# Side-chain variants of a minibinder against a Bacillota glucosaminidase-like protein

This site asks a binder to cover aromatic and aliphatic side chains while accommodating the acidic and polar groups beside them, which are costly to strip of water. The target is a mannosyl-glycoprotein endo-beta-N-acetylglucosamidase-like domain-containing protein from Bacillota, and the binder is a helical minibinder of 63 residues. All structures and binding effects described here are computed, and only experiments could confirm them.

Target sequence: MEVNQYFYSLAKISAQKAAENGVHVDPKFIYTQWYIETGGFTSQLQATHHNLGGVTASDGSWRHFTDFIDFANYFGNYLTYYREDGMTNATSLYSYINALYNGGYFTADFNSYYGSVLQVFNTINF

Starting binder sequence: MSSESFEDLLDVIESYADAGDVAAVRFFADELRGYLERHGELTPEDRARLRRYEARAEERARQ

Predicted structure:
């Protein structure tokens, strides 16, 4: 599967923003997560909300962002809230998803979510 | 946005233009143009550059 280079460049922006705050995450993990959350960048909600991560507002709906670049900057800072959940040195896909799980990013079964992300990750030609 | 990140996004849009992917070029150029306008960073040079990519995509799509 070929990578969407624009969204991968956005994942790099997120990773750089996180790194500015001491959180070191491979942009490939971020990109793969976004791929899963958007159904391969086909979701109408991503187009209307500029939300690649399924990040929710307090009422449970997807948060709105003005554009995808603003989203990427937000998401990079958002990852820093998971420092105490294992995100600081999440150097593998497993540790990245585990930190999100520990911090409550998703409530789905861990093995089901991680398995889906891993399957997609292994098919992408980065 | 850093100069490196900006050039990365423009390079990606150019590669879609070279491939004749009109829909991708239009979508991503609109996104980048909107961001730059909202942040007061859209120069006439960058606007012209994005228009050239849009025109190139259309020309390549006819080949």
């Amino acid at each position: 599967m070929e990578v969407n280079q624009y969204f991968y460049s956005l994942a790099k922006i997120s990773a750089q923003k996180a790194a500015e705050n001491g959180v070191h995450v491979d942009p490939k993990f971020i990109y793969t997560q976004w791929y899963i959350e958007t159904g391969g960048f086909t979701s109408q909600l991503q187009a209307t909300h500029h939300n690649l991560g399924g990040v929710t507002a307090s009422d449970g709906s997807w948060r709105h962002f003005t554009d995808f670049i603003d989203f990427a900057n937000y998401f990079g800072n958002y990852l820093t809230y998971y420092r105490e959940d294992g995100m600081t040195n999440a150097t593998s896909l497993y540790s990245y998803i585990n930190a999100l799980y520990n911090g409550g990013y998703f409530t789905a079964d861990f093995n089901s979510y991680y398995g889906s992300v891993l399957q997609v990750f292994n098919t992408i030609n980065f | 946005m850093s100069s490196e990140s900006f050039e990365d996004l423009l390079d990606v849009i150019e590669s879609y233009a070279d491939a004749g992917d009109v829909a991708a070029v239009r979508f991503f150029a609109d996104e980048l143009r909107g961001y730059l306008e909202r942040h007061g960073e859209l120069t006439p040079e960058d606007r012209a550059r994005l228009r050239r990519y849009e025109a190139r995509a259309e020309e390549r799509a006819r080949q």

In the starting model, Leu9, Val12 and Ile13 of binder helix 1 and Phe28 of helix 2 gather around target Tyr6. Helix 2 also runs along the target segment from Thr66 to Asp70, where Phe68 and Ile69 lie between two aspartates. Each variant is made from the best design so far and compared with it.

## D8Y/Y35G

The D8Y/Y35G variant is predicted to bind worse than the starting design. Before mutation, binder Asp8 in helix 1 only grazes target Ser9, whereas Tyr35 in helix 2 lies against target Asp67, Ile69 and Asp70. Glycine removes that ring and tends to loosen helices, a plausible cause. However, the variant cannot be placed reliably on the target, and the two mutations are not separated.

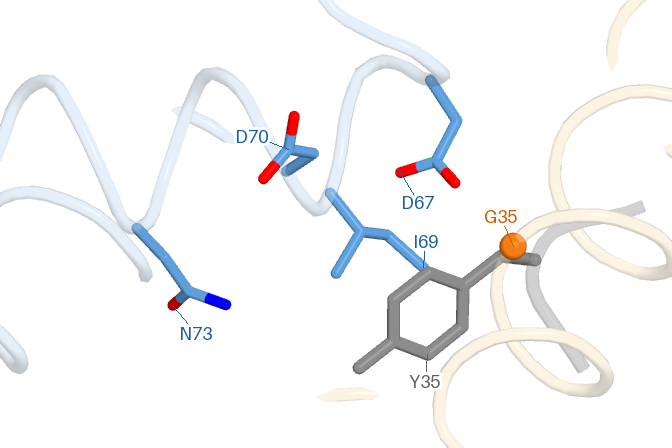
Y35G near target Asp67, Ile69, Asp70 and Asn73, with the old side chain in gray, the new residue in orange and target residues in blue. Dashes in these pictures mark polar contacts in a single prediction; the discussion ignores those that don't recur across predictions.

## L9F/E58A

Combining L9F with E58A gives a far inferior design by the score. Binder Leu9 fits against target Tyr6 and Ile69, while Glu58 in helix 3 has no persistent partner on the target. A larger, rigid ring may not fit the space that leucine occupies, although no dependable binding geometry emerges to show this, and E58A could contribute.

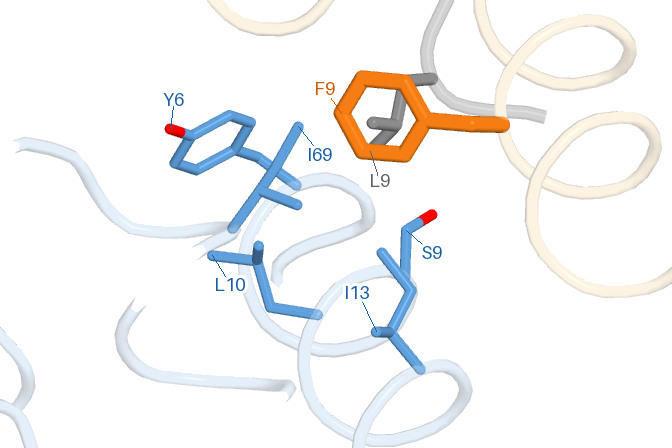
L9F beside target Tyr6, Ser9, Leu10, Ile13 and Ile69.

## Y35L

On its own, Y35L is predicted to destabilize the complex greatly. Tyrosine spans target Asp67, Ile69 and Asp70, but with leucine the placement of the binder becomes uncertain. Hydrophobicity alone appears insufficient here, perhaps because leucine is shorter and offers no polar group to the aspartates.

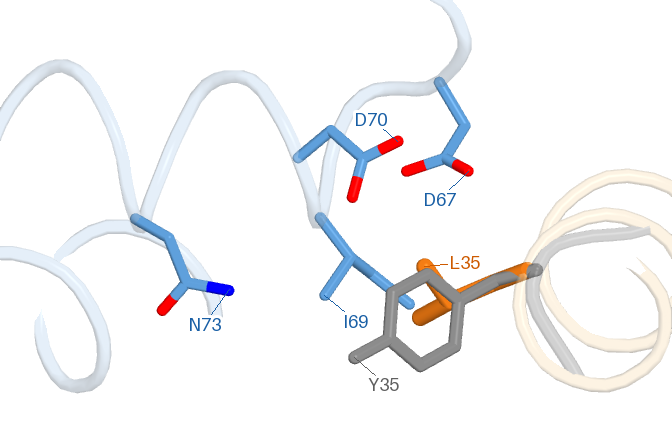
Y35L laid onto the earlier design's pose, with target Asp67, Ile69, Asp70 and Asn73.

## M1Q/Y16L

M1Q/Y16L is inferior by the score. Binder Met1, in the terminal loop, rests on target Ile69, and Tyr16 in helix 1 hydrogen-bonds to target Asn4. Neither replacement holds a lasting contact. Binder Leu9 gains packing against target Ser9, Leu10 and Ile13, while binder Arg38 stops packing against target Asp67. The losses seem to outweigh the gains.

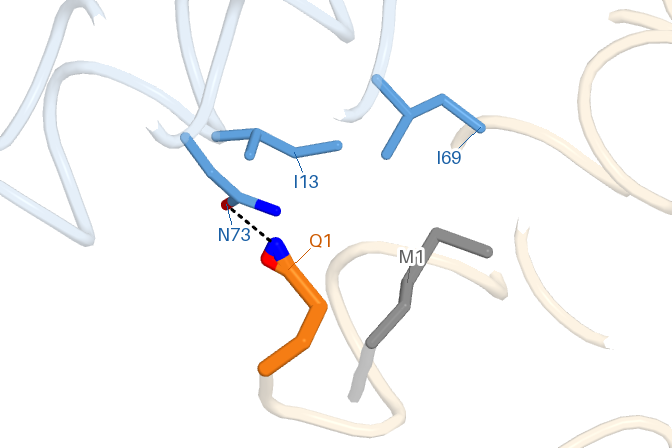
M1Q with target Ile13, Ile69 and Asn73.

## H39D

Worse binding is predicted for H39D. Binder His39 in helix 2 makes only glancing contact with target Asp70, but aspartate would bring a negative charge to this acidic edge. Repulsion is a reasonable inference, although the variant has no trustworthy bound model in which to check it.

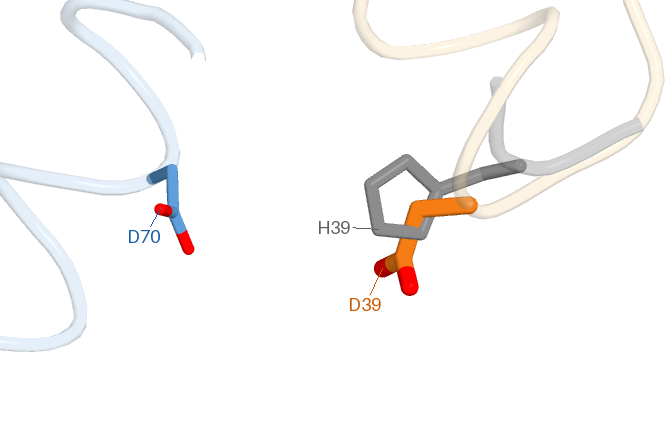
H39D next to target Asp70.

## E31D

E31D is predicted to bind far better and becomes the best design so far. In helix 2, Glu31 hydrogen-bonds to target His50 and the backbone of Phe68, and also packs against Phe68. Aspartate, one methylene shorter, keeps the Phe68 interactions and exchanges His50 for a hydrogen bond and packing with target Tyr6. Binder Leu32 now reaches target Ile69, while binder Arg38 loses its packing against target Asp67. The shorter side chain may let the helix seat more snugly, enough to offset the like charge of nearby target Asp67.

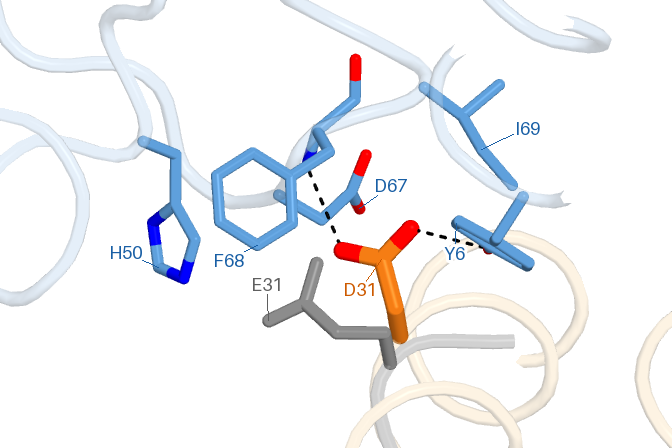
E31D among target Tyr6, His50, Asp67, Phe68 and Ile69.

## R38L

R38L leaves predicted binding about the same and is not carried forward. Binder Arg38 in helix 2 contacts target Thr66 and forms salt bridges with Asp67 and Asp70. Leucine keeps only the Thr66 contact, and binder His39 gains a hydrogen bond to target Asp70. Either that bond compensates, or the salt bridges contribute little net energy, as is common where water competes for the charges.

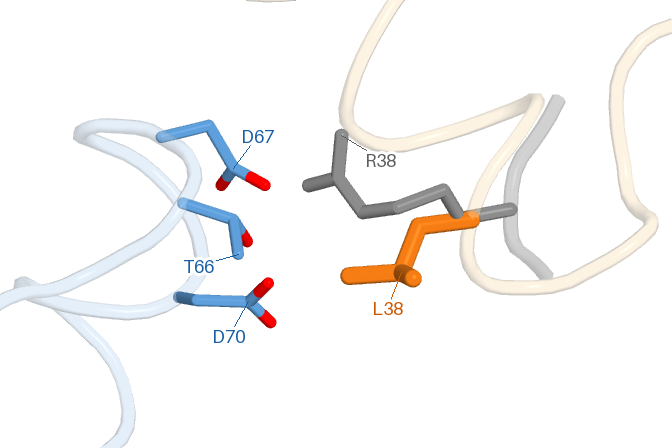
R38L facing target Thr66, Asp67 and Asp70.

## S3R/V12A

The S3R/V12A variant is superior by the score, so both mutations join E31D. Binder position 3 has no persistent target contact as serine or arginine. Further along helix 1, Ala12 touches target Gln5 and Tyr6, as valine does. Binder Leu9 gains contact with target Ser9 and Leu10, and binder Tyr16 gains a hydrogen bond to target Asn4, although binder Leu32 leaves target Ile69. Small, helix-favoring alanine may allow a closer approach, but its effect is not isolated from that of S3R.

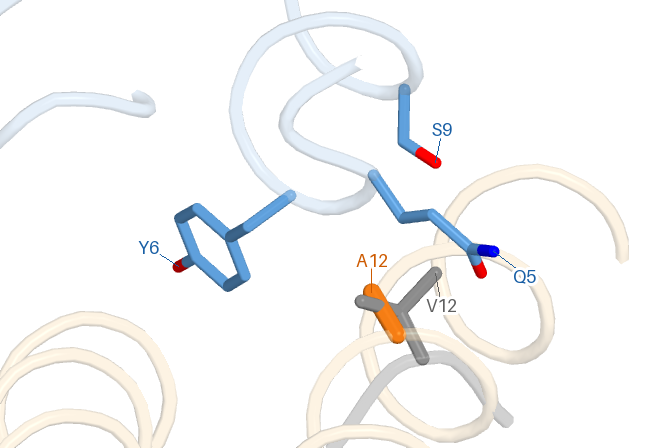
V12A alongside target Gln5, Tyr6 and Ser9.

## L9P/R38E

A large destabilization of the complex is predicted for L9P/R38E. In the best design so far, binder Leu9 contacts target Tyr6, Ser9, Leu10 and Ile69, and binder Arg38 pairs with target Asp67 and Asp70. Proline is likely to distort helix 1, and glutamate would turn attraction to the aspartates into repulsion. Either could explain why no reliable bound arrangement is found.

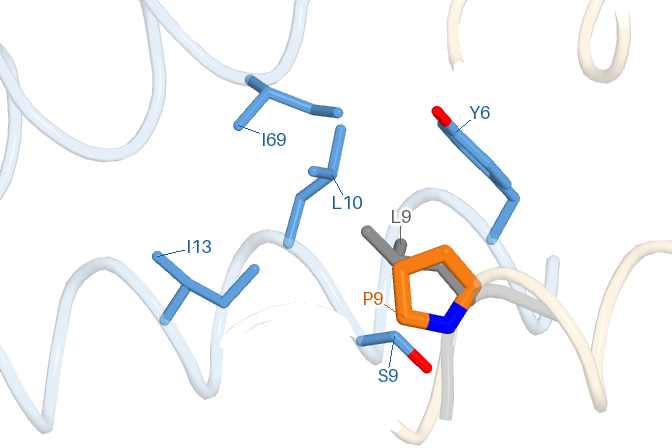
L9P superimposed on the earlier design's pose, with target Tyr6, Ser9, Leu10, Ile13 and Ile69.

## S15L/R38T

S15L/R38T is predicted to bind far worse. Binder Ser15 in helix 1 lightly brushes target Gln5, and Arg38 engages target Thr66, Asp67 and Asp70, but neither new residue maintains a contact. The binder shifts, and its Tyr16 loses packing against target Tyr6 and hydrogen bonds to the backbone of Gln5 and Tyr6. Because R38L is tolerated, the missing salt bridges are an unlikely sole cause. Loss of the Thr66 contact, threonine's low helix propensity or the bulk of Leu15 may matter.

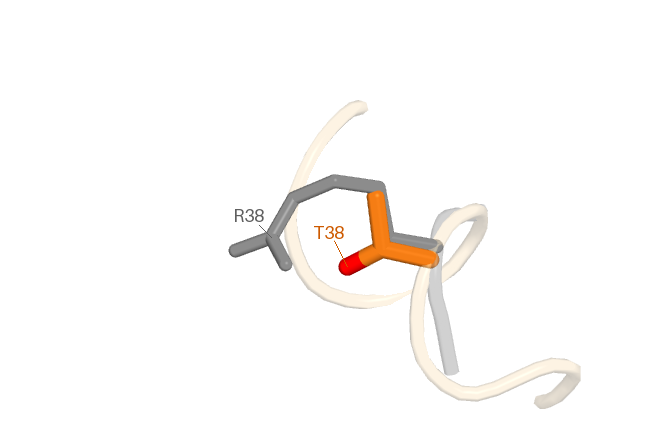
R38T, with the old binder laid onto the new pose.

## Y35R

By the score, Y35R is roughly equivalent to the best design so far, and tyrosine stays. Arginine preserves packing against target Asp67 and Ile69 and adds salt bridges to Asp67 and Asp70. Elsewhere, binder Phe27 reaches target Ala47, binder Asp31 switches from target Tyr6 to His50, and binder Asp8 loses a salt bridge to target Lys12. Set beside Y35L, this suggests that the position suits a long side chain with a polar end.

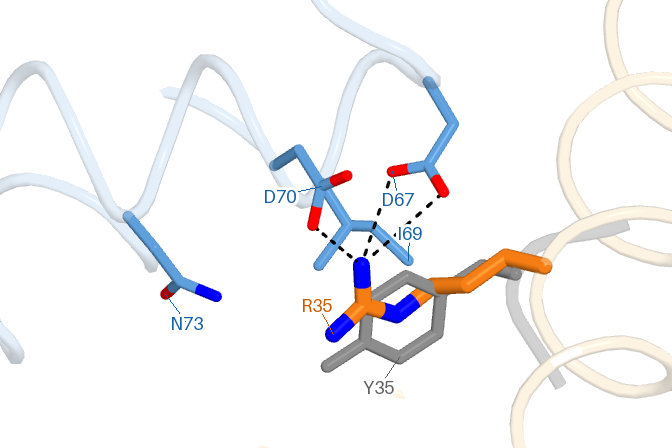
Y35R beside target Asp67, Ile69, Asp70 and Asn73.

## S5W/F28W

Together, S5W and F28W are predicted to destabilize the complex severely. Binder Ser5 in helix 1 touches target Ile13 and hydrogen-bonds to Gln16, whereas Trp5 covers Lys12, Ile13 and Gln16 without that bond. Binder Trp28 adds target Phe68 to the existing contacts with Tyr6 and Phe7. Helix 1 makes further new contacts, but its Tyr16 loses hold of target Tyr6. More contact need not mean a better fit, and which tryptophan is costly remains unclear.

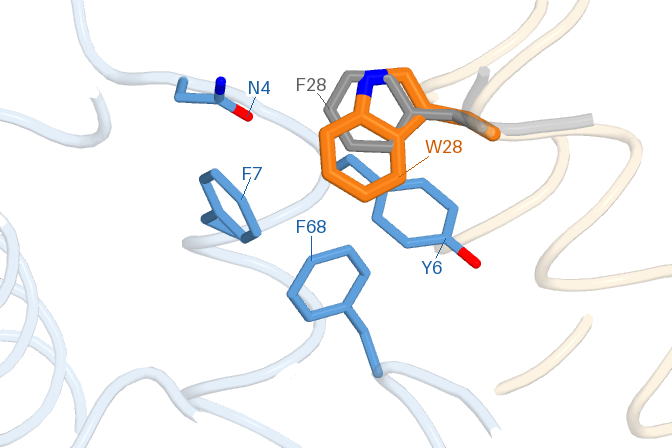
F28W with target Asn4, Tyr6, Phe7 and Phe68.

## F28K

The single mutation F28K is far inferior by the score. Binder Phe28 lies against target Tyr6 and Phe7, while lysine retains only Tyr6. Binder Tyr16 also loses interactions with target Gln5 and Tyr6, and new contacts between binder Asp8 and target Ser9 do not make up the difference. A flexible, charged chain is probably a poor substitute for a ring on this aromatic surface.

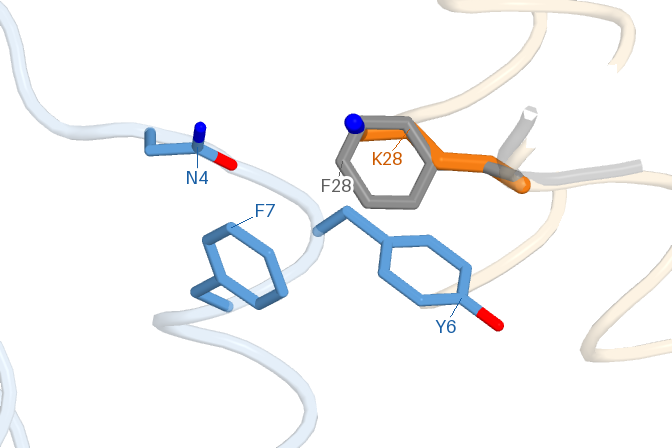
F28K near target Asn4, Tyr6 and Phe7.

## M1W/Y35I

Much worse binding is predicted for M1W/Y35I. Binder Trp1 keeps methionine's contact with target Ile69. Binder Ile35 touches target Asp67 and Ile69 but, unlike tyrosine, misses Asp70. Although binder Phe27 gains target Ala47, helix 1 loses its salt bridge to target Lys12 and its hydrogen bonds to the backbone of Gln5 and Tyr6. The result echoes Y35L, another shorter nonpolar replacement, though M1W may share the cost.

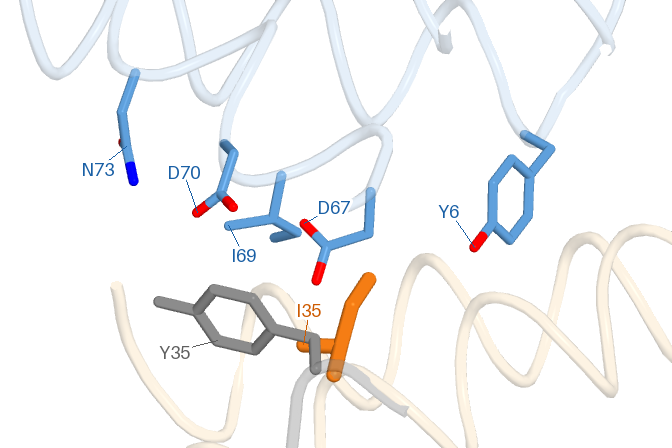
Y35I among target Tyr6, Asp67, Ile69, Asp70 and Asn73.

## F6T/F27L

F6T/F27L is predicted to stabilize the complex, and both mutations are carried forward. Binder position 6 in helix 1 makes no lasting target contact with either residue, and Leu27 in helix 2 meets target Phe68, as phenylalanine does. Binder Leu32 regains target Ile69 and binder Tyr35 gains a hydrogen bond to target Asn73, while binder Tyr16 gives up target Tyr6. The smaller leucine may help helix 2 settle, or Thr6 may act indirectly through the binder's own packing.

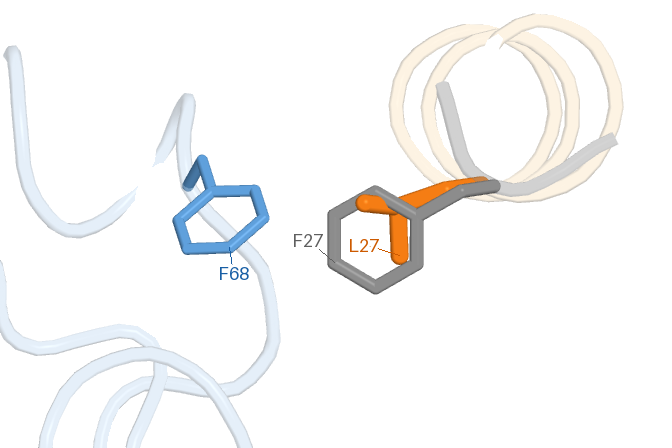
F27L against target Phe68.

## D31E/Y53F

The D31E/Y53F variant is inferior by the score. Binder position 53 in helix 3 has no steady partner on the target before or after. Glu31 retains aspartate's interactions with target Tyr6, Asp67 and Phe68 and adds Ile69, and binder Tyr16 again meets target Tyr6. Binder Leu32, however, loses target Ile69. An effect of Y53F cannot be excluded, but the direction agrees with the preference for aspartate seen with E31D alone.

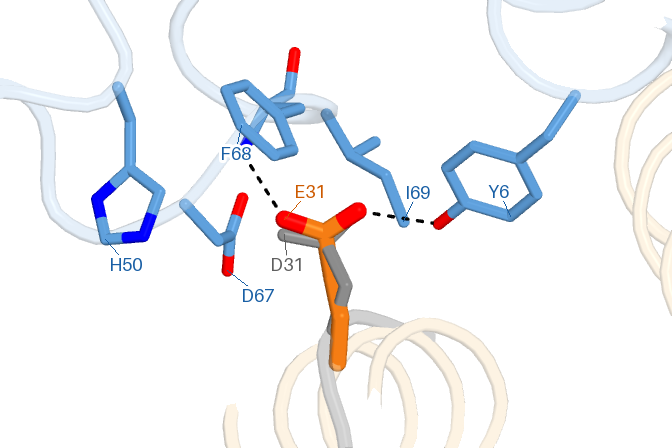
D31E with target Tyr6, His50, Asp67, Phe68 and Ile69.

## I13Y/F28D

I13Y/F28D is predicted to bind far worse. Binder Ile13 and Phe28 both contact target Tyr6, with Phe28 also touching Phe7. The variant's position on the target is too uncertain to assign new contacts. Aspartate would put a charge against aromatic rings, recalling F28K, while the larger Tyr13 could crowd the same region.

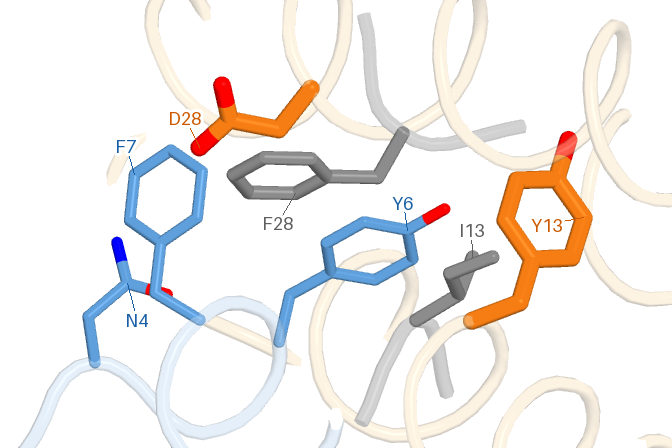
F28D and I13Y laid onto the earlier design's pose, with target Asn4, Tyr6 and Phe7.

## The best design and what the target favors

The best design overall carries S3R/F6T/V12A/F27L/E31D. It is predicted to bind far better than the starting design, and its interface is modelled with confidence.

Final binder sequence: MSRESTEDLLDAIESYADAGDVAAVRLFADDLRGYLERHGELTPEDRARLRRYEARAEERARQ

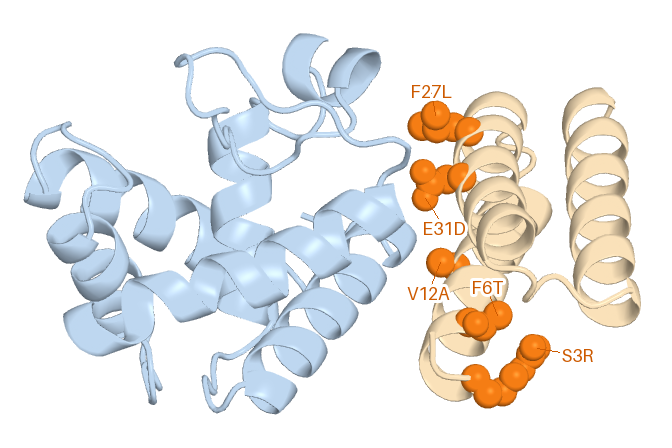
The whole final complex, with the target in pale blue, the binder in pale orange and side chains that differ from the start as orange spheres.

The predictions favor a closely fitted nonpolar center, with binder Leu9, Ala12, Ile13 and Phe28 around target Tyr6, and binder Leu27 and Leu32 against target Phe68 and Ile69, respectively. The smaller residues at positions 12 and 27 are supported only as members of paired mutations. Single mutations give firmer guidance: phenylalanine over lysine at 28, aspartate over glutamate at 31, and a long side chain with a polar end, tyrosine or arginine, at 35.

At the rim, binder Ser5, Asp8, Ser15 and Tyr16 make modelled polar contacts with target Gln16, Lys12, Gln5 and Asn4, respectively. Binder position 38 accepts arginine or leucine, both of which reach target Thr66.

The predictions disfavor charge at binder position 28, shorter nonpolar residues at 35 and aspartate at 39. Paired mutations also suggest caution with phenylalanine or proline at 9, tryptophan at 5 or 28, and threonine or glutamate at 38. Overall, they favor side chains whose length and polarity match the local surface over those that simply add bulk.